# Shaping a helical minibinder against a YtkA-like protein

The target is a YtkA-like domain-containing protein from Campylobacterales, possibly a single domain of it, and the starting design is a helical minibinder of 84 residues.

Target sequence: MKTLAKLLFVALLGAGTLHAAAFEKVANSNATHVTLTAEKPLTTGSNTIMLVIGDEKLSDAQVSIKVFMPAMPGMAHMEEMSEAKNLGGGKYETEVNFSMPGTWQMQILITPKEGKAIRVKTSFNI

Starting design: DEDEDISEEELRRYFAEFRRRASYLIRAIREARRRGEPDPRIERLARLQLRGMVVLYRQFARRGDEEGIEILEEYRRRFLEVLQ

Predicted complex (target, then binder):
């Protein structure tokens, strides 16, 4: 839960965290934390994104991804959807297409085998 | 509130975003076709954008903004050219 705080604290004490991914972002909804990583910076076109969900109750779930640019008058709507592959251990992998540069919103819908679905939201600049 | 009550500040913001998106789509379509690999996904988006830009036309017409209309006409010509 406090991985980002640990990284900041360690950096302030002169011990650094070695780079493991070109892209990393944590998305939160209440007690649910999703760590998003990619081996390359996110770009237009297809991107492979890893999702790590730390909650053991969500280690075997259906995970789907929706990315979109917010609607504006006079603009075409842009939305892409994908399903993530369950790699086990709370790790998931998906391919997400960004059709153009800009600020994209992402909704991560986590549906466990038992219990209610959880929606986690975040955004990126591409 | 798509085409009647857009404030001047909102119109400027939407127009700037339209120009950014339109310029990107035109370049991407042209480049993909130059490589012999046209991308139907981005061409569909360009056609949707062509239809959607009528909202901006109406807003500039209401205001008598001839510069805005002229810029939109330039983008319309560029879209039609690359989509041939």
């Amino acid at each position: 839960m406090k991985t980002l705080a640990k990284l900041l604290f360690v950096a302030l004490l002169g011990a650094g965290t070695l780079h493991a991914a070109a892209f990393e972002k944590v998305a939160n909804s209440n007690a649910t934390h999703v760590t998003l990583t990619a081996e390359k910076p996110l770009t237009t076109g297809s991107n492979t994104i890893m999702l790590v969900i730390g909650d053991e109750k969500l280690s075997d779930a259906q995970v789907s991804i929706k990315v979109f640019m917010p609607a504006m008058p006079g603009m075409a709507h842009m939305e892409e959807m994908s399903e993530a592959k369950n790699l086990g251990g709370g790790k998931y992998e998906t391919e997400v297409n960004f059709s153009m540069p800009g600020t994209w919103q992402m909704q991560i819908l986590i549906t466990p085998k038992e219990g209610k679905a959880i929606r986690v939201k975040t955004s990126f600049n591409i | 509130d798509e085409d009647e009550d857009i404030s001047e500040e909102e119109l400027r913001r939407y127009f700037a975003e339209f120009r950014r998106r339109a310029s990107y789509l035109i370049r991407a379509i042209r480049e993909a076709r130059r490589r012999g690999e046209p991308d139907p996904r981005i061409e569909r988006l360009a056609r949707l954008q062509l239809r959607g830009m009528v909202v901006l036309y109406r807003q500039f017409a209401r205001r008598g903004d001839e510069e805005g209309i002229e810029i939109l006409e330039e983008y319309r010509r560029r879209f039609l050219e690359v989509l041939q």

The binder rests its first two helices on a methionine-rich site made mostly of loops. From helix 1, Tyr14, Glu17 and Phe18 cover the target's Met72, Pro73 and Met75, while Arg21, Tyr24 and Leu25 gather around the target's Met100. The binder's Arg20 hydrogen-bonds to the backbone of target Pro101.

From helix 2, Gln49 hydrogen-bonds to the backbone of the target's Gly74 and Ala76. The binder's Leu45 and Arg41 reach the target's strands, the leucine lying on Met78 and the arginine pairing with Glu80 and Asn97.

All structures and binding outcomes here come from computer prediction, and none is measured. Each mutant is built on and compared with the template, meaning the best design so far.

## Around the methionine-rich loop

The L48A mutant is expected to be a stronger binder than the starting design. Position 48, in helix 2, only grazes the target's Ala76, whether it holds leucine or alanine, so the contacts do not explain the gain. Alanine's preference for helices may contribute. This mutant becomes the template.

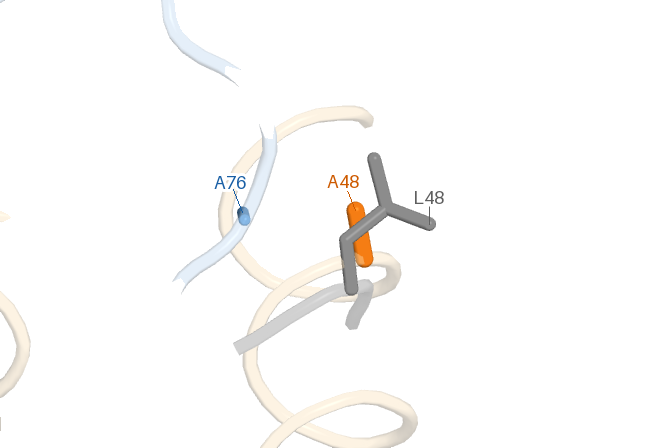
L48A beside target Ala76, with the old side chain in gray, the new one in orange and target residues in blue. Dashes in these pictures mark polar contacts in a single prediction; the description keeps to bonds found in a majority of the models.

With E17K, the design is expected to be a much weaker binder, and it has no reliable docked position. Glu17 in helix 1 lies against the target's Met72 and Met75. Lysine reverses its charge near the binder's own Arg20 and Arg21, which might unsettle this stretch of helix in the present template.

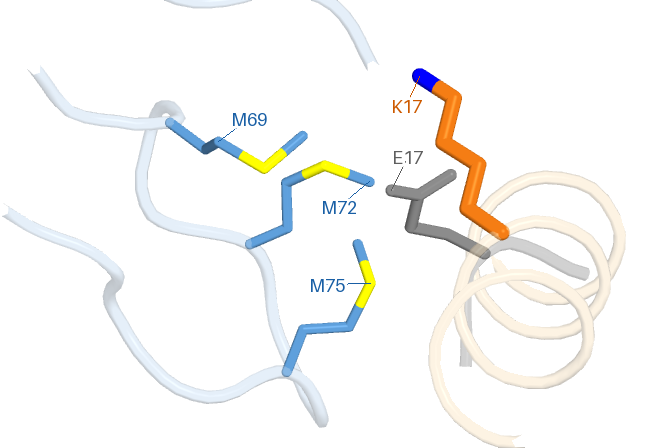
E17K with target Met69, Met72 and Met75.

Combining L25N and A48F is also expected to weaken binding greatly. Leu25 offers the target's Met100 a hydrophobic partner, a role that polar asparagine fills poorly, while phenylalanine adds a large ring beside target Ala76. The mutant's placement is uncertain, and either change could be responsible.

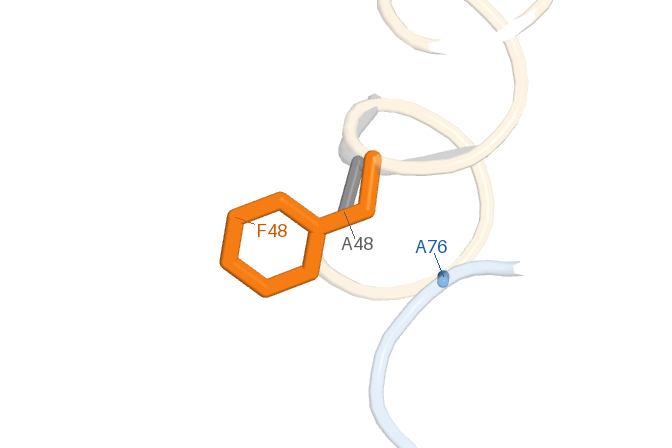
A48F near target Ala76, with the mutant laid onto the template's pose.

## The N-terminal tail

E2Q is expected to bind about as well as the template, which stays in place. Neither glutamate nor glutamine at this loop position keeps a lasting contact with the target, so the charge here seems to matter little.

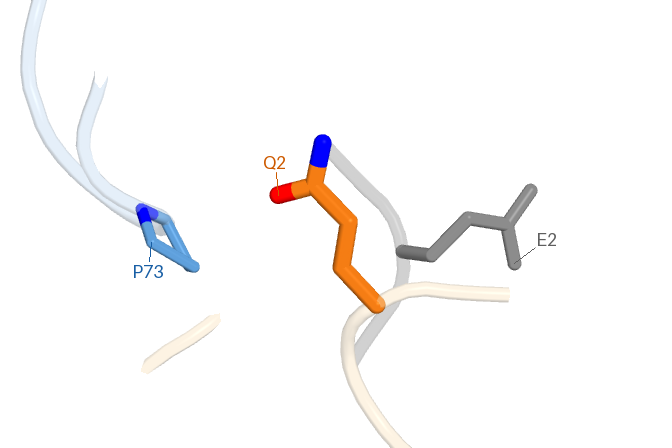
E2Q with target Pro73.

## Facing Pro101 and Gly74 of the target

The mutant carrying R20M and M53I is expected to be a far weaker binder. Methionine cannot reproduce the hydrogen bond from Arg20 to the backbone of target Pro101, and it finds no stable contact in exchange. In helix 2, Ile53 brushes the target's Gly74 just as Met53 does. This pair alone cannot show how the cost is divided.

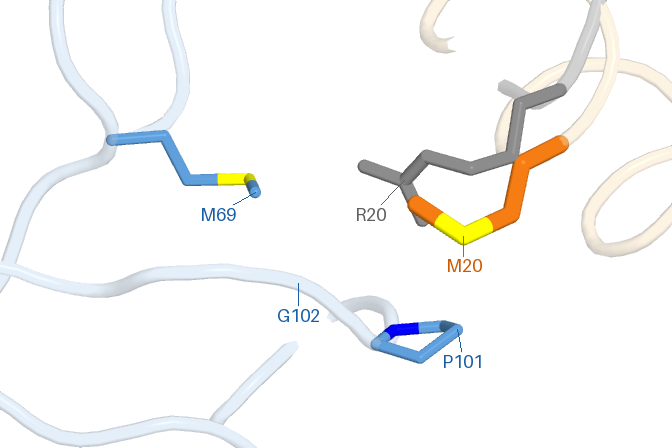
R20M with target Met69, Pro101 and Gly102.

R21Y is likewise expected to give a much weaker binder. Arg21 lies among the target's Met69, Met75 and Met100, where its long, flexible chain can supply hydrophobic contact while its charged tip stays near water. A rigid ring probably cannot follow the same path, and the mutant cannot be docked with confidence.

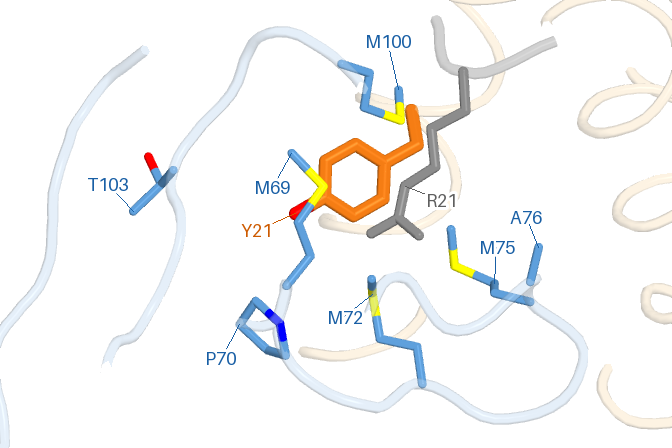
R21Y with target Met69, Pro70, Met72, Met75, Ala76, Met100 and Thr103.

On its own, R20M is expected to be a weaker binder. The hydrogen bond to target Pro101 disappears again, and the binder's Arg41 trades its hydrogen bond with target Asn97 for a salt bridge with target Glu80. The arginine at position 20 thus appears useful in this template. Because the drop is smaller than for the earlier pair, M53I probably adds a cost of its own.

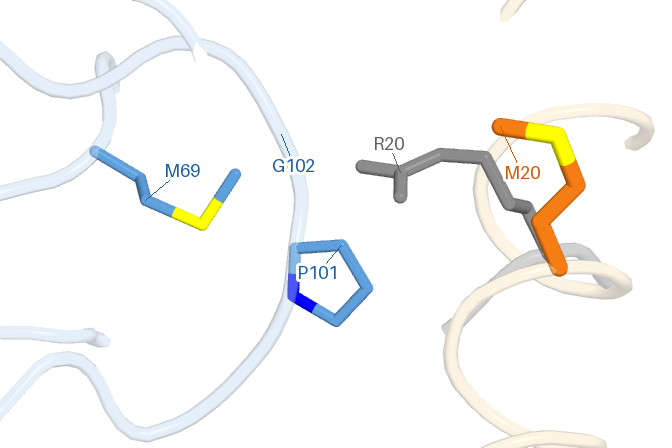
R20M as a single change, with target Met69, Pro101 and Gly102.

Together, M53S and I69V are expected to make a stronger binder. Ser53 keeps only the faint contact with target Gly74, and the binder's position 69, in helix 3, has no regular contact with the target before or after. Both side chains shrink, which might let the helices settle differently, but the contacts offer no explanation and neither change can be credited alone. Both pass into the new template.

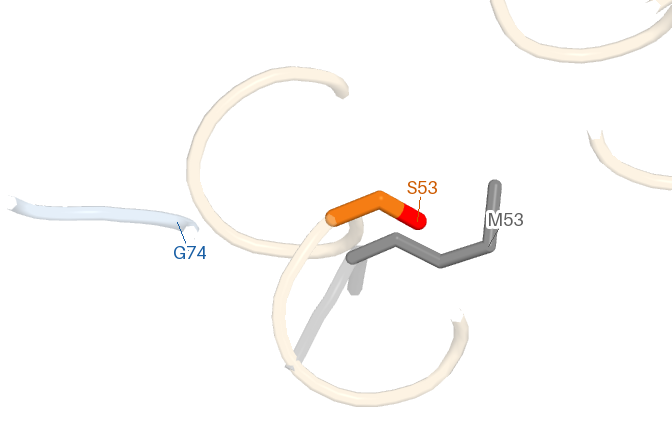
M53S beside target Gly74.

## Across both interface helices

F18M with R41H is expected to yield a weaker binder. Met18 still lies on the target's Met75, as the phenylalanine does. His41 gains a hydrogen bond to target Glu80, which Arg41 only skims in this template, while the binder's Arg21 loses a contact it has with target Met78. A new hydrogen bond does not guarantee a better design when other packing shifts with it.

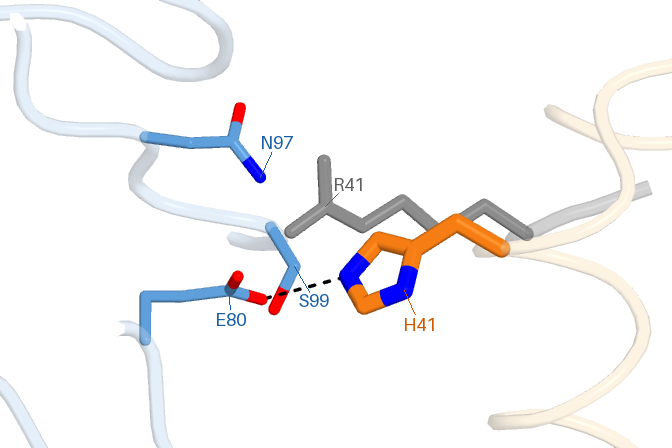
R41H with target Glu80, Asn97 and Ser99.

A far weaker binder is expected from R21E, R41I and L45N, and no dependable complex emerges. Glutamate puts a shorter, acidic side chain among the target methionines that Arg21 covers. Isoleucine cannot hydrogen-bond to target Glu80, and asparagine replaces the leucine on target Met78 with a polar group. Any of these mismatches could contribute.

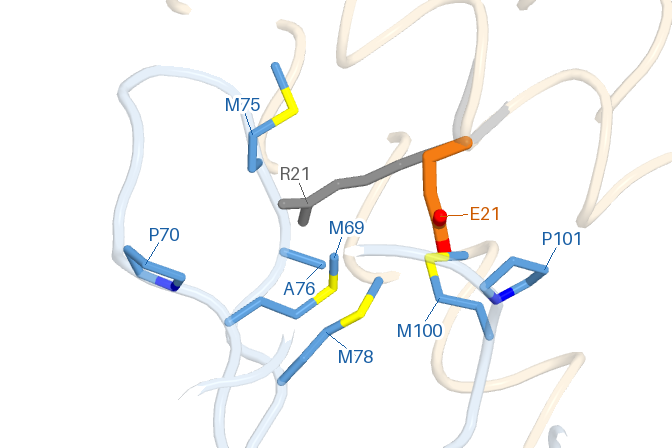
R21E with target Met69, Pro70, Met75, Ala76, Met78, Met100 and Pro101, with the mutant laid onto the template's pose.

The Y14I, R21W and Q49I mutant is expected to bind much more weakly too. It removes the ring that covers target Met72 and Pro73, puts a bulky ring at position 21, and gives up the amide that bonds to the backbone of target Gly74 and Ala76. Its pose is unresolved, a hint that greater hydrophobicity is not enough to match a methionine-rich surface.

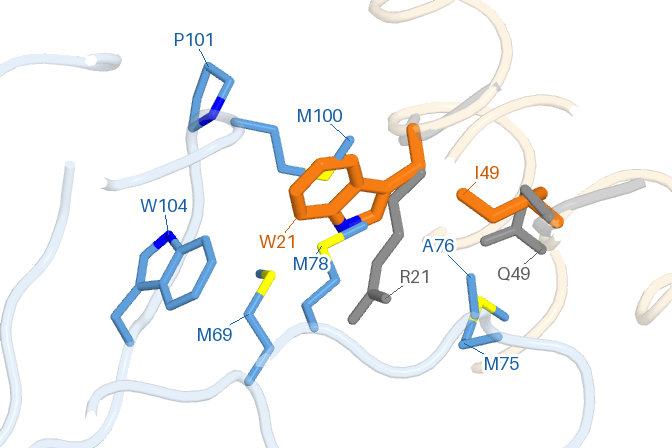
R21W and Q49I with target Met69, Met75, Ala76, Met78, Met100, Pro101 and Trp104, with the mutant laid onto the template's pose.

Pairing F18D with R41E is expected to produce a far weaker binder, again without a trustworthy pose. Aspartate brings a charge to where Phe18 meets the target's Met75, and glutamate at position 41 would face the like charge of target Glu80. Both are plausible penalties.

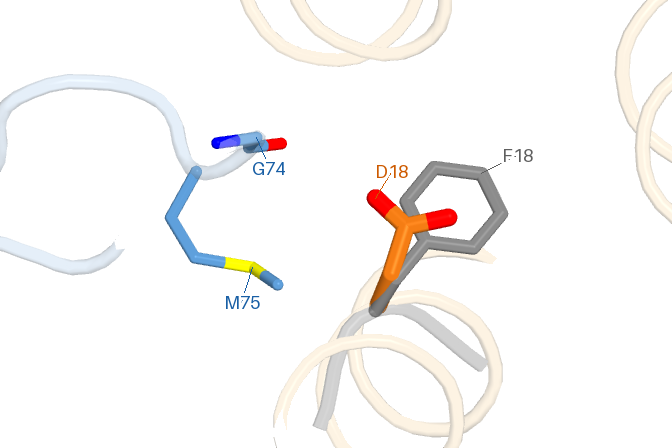
F18D near target Gly74 and Met75, with the mutant laid onto the template's pose.

## The target's Met78 and Met100 region

L45A alone is expected to be a much weaker binder. Alanine still touches the target's Met78, but the contacts of helix 1 shift. The binder's Glu17 leaves target Met72, Arg20 loses its bond to target Pro101, and Arg21 leaves target Met78. In return, Tyr14 reaches target Met75, and Tyr24 packs against and hydrogen-bonds to target Thr44. The smaller side chain seems to let the binder reseat, at a net cost when the rest of helix 2 is unchanged.

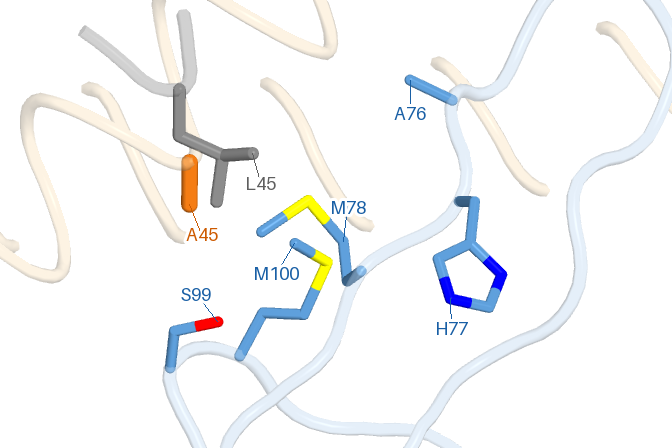
L45A with target Ala76, His77, Met78, Ser99 and Met100.

For Y24S with V55I, the expectation is a far weaker binder, and its position on the target is unclear. Serine is too short to replace the ring of Tyr24 over target Met100 and Pro101. Isoleucine adds bulk where Val55 already meets target Pro73 and Gly74. Lost packing, crowding or both may be at work.

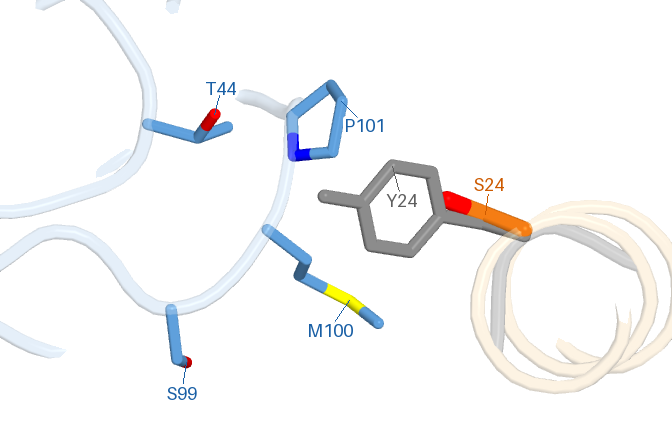
Y24S with target Thr44, Ser99, Met100 and Pro101, with the mutant laid onto the template's pose.

Y14R, Q49W and G52F together are expected to weaken binding sharply. Arginine replaces the aromatic contact with target Met72 and Pro73. Large rings take the places of Gln49, which bonds to the target's loop backbone, and Gly52, which skirts target Gly74. No convincing pose is found, possibly because the rings hold helix 2 away from that loop.

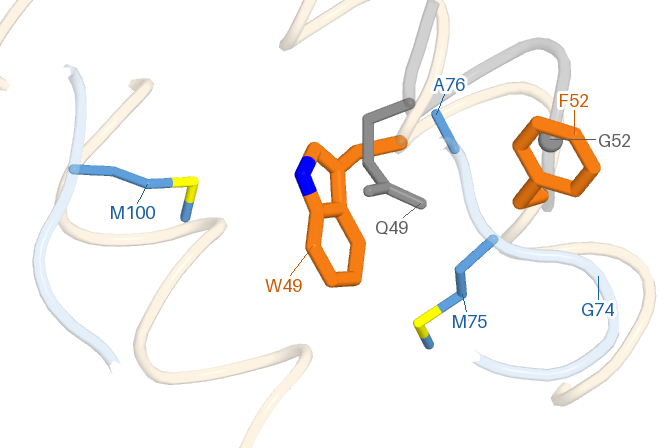
Q49W and G52F with target Gly74, Met75, Ala76 and Met100.

The combination of R21F, L25Y and I42V is expected to be a much weaker binder, with no well-defined docking. In the template, Leu25 and Ile42 lightly touch the target's Met100 and Ser99, respectively, while Arg21 spreads across the methionines. The changes are not separated, but the result agrees with R21Y in suggesting that position 21 suits a ring poorly.

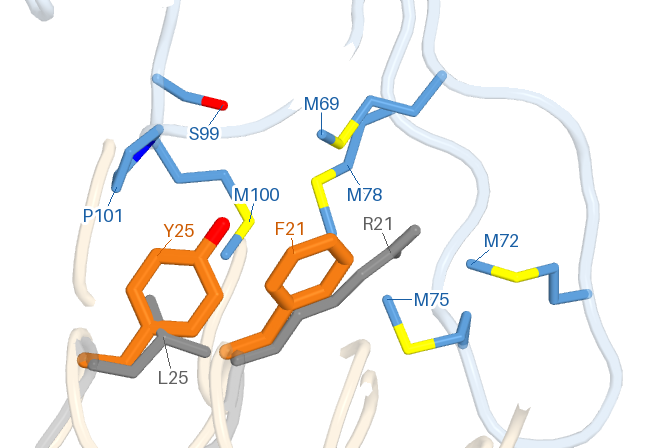
R21F and L25Y with target Met69, Met72, Met75, Met78, Ser99, Met100 and Pro101.

R20A plus Y24F is also expected to give a far weaker binder. Phe24 keeps the ring contacts with target Met100 and Pro101 and adds one with target Thr44, though it has no hydroxyl for hydrogen bonding. Ala20 cannot reach the backbone of target Pro101. That loss echoes R20M, but the share due to each change is unknown.

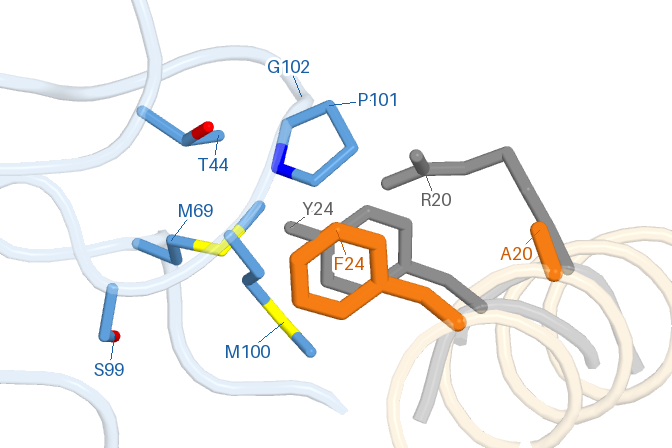
Y24F and R20A with target Thr44, Met69, Ser99, Met100, Pro101 and Gly102.

With R41H, L45A and G52A, the design is expected to be a stronger binder. His41 hydrogen-bonds to target Glu80 and packs against it and Asn97, where the arginine makes only glancing contact. Ala45 stays on target Met78. Ala52 rests on target Met75 and Ala76, whereas the glycine merely skirts target Gly74.

Helix 1 shifts much as it does with L45A alone: Tyr14 gains target Met75, and Tyr24 gains packing and a hydrogen bond with target Thr44. Meanwhile Glu17, Phe18 and Arg20 lose their contacts with target Met72, Met75 and Pro101, respectively. R41H and L45A have each appeared in a mutant predicted to be weaker, so context evidently matters. Perhaps His41 and Ala52 support the new seating that Ala45 allows. All three changes enter the template.

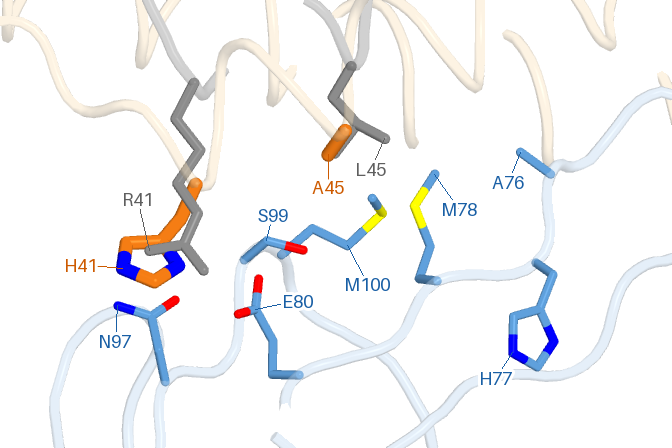
R41H and L45A with target Ala76, His77, Met78, Glu80, Asn97, Ser99 and Met100.

E17K with Y24L is expected to be a weaker binder than this template. Lys17 keeps the contact with target Met75, but Leu24 holds only target Pro101, giving up Met100 and Thr44 along with the hydrogen bond. The binder's Arg21 regains target Met78, while Tyr14, Leu25 and Ile42 lose target Met75, Met100 and Ser99, respectively. Losing the tyrosine is a plausible cause, although E17K also fares badly alone in an earlier template.

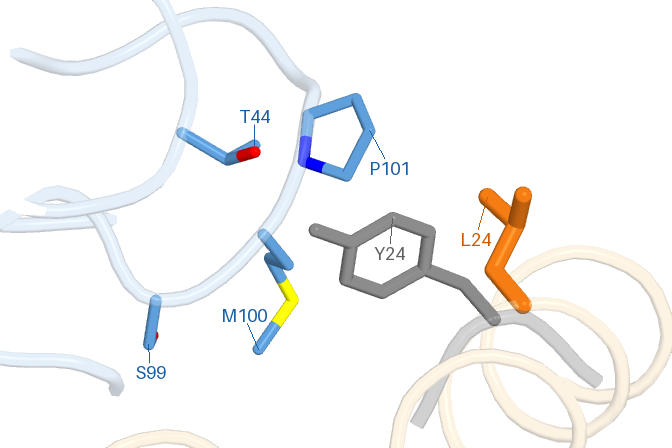
Y24L with target Thr44, Ser99, Met100 and Pro101.

## What the target wants from a binder

The best design carries R41H, L45A, L48A, G52A, M53S and I69V. It is expected to be a far stronger binder than the starting design, and its interface is predicted with confidence.

Final design: DEDEDISEEELRRYFAEFRRRASYLIRAIREARRRGEPDPHIERAARAQLRASVVLYRQFARRGDEEGVEILEEYRRRFLEVLQ

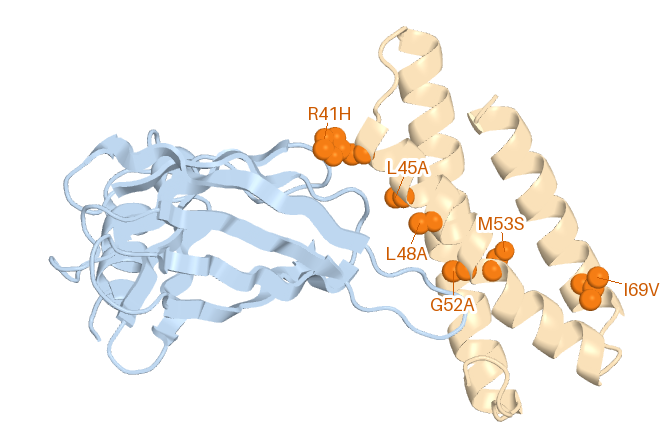
The final complex, with the target in pale blue, the binder in pale orange and side chains that differ from the start as orange spheres.

On helix 1, the predictions favor a long, flexible arginine at position 21, lying on the target's Met75 and Met100. They favor tyrosine at 24, whose ring covers target Met100 and Pro101 and which also hydrogen-bonds to target Thr44. Tyr14, Glu17 and Leu25 complete this face. Arg20 helps in the earlier seating, although its hydrogen bond is absent from the best design.

On helix 2, the predictions favor small side chains facing the target's Met75, Ala76 and Met78: alanine at 48, and alanines at 45 and 52 when introduced together with His41. Polar groups belong where they have partners, with Gln49 on the backbone of target Gly74 and Ala76, and His41 and Arg44 on target Glu80. The binder's Ile6, Val55 and Leu56 add hydrophobic contact around target Pro73 and Gly74, and Ile42 rests on target Ser99.

The predictions argue against a ring at binder position 21, lysine at 17, and shortening Leu45 in isolation. With less certainty, because the changes come in groups, they also disfavor replacing Tyr24, placing bulky rings at 48, 49 or 52, and pointing acidic side chains at the target's methionines or Glu80.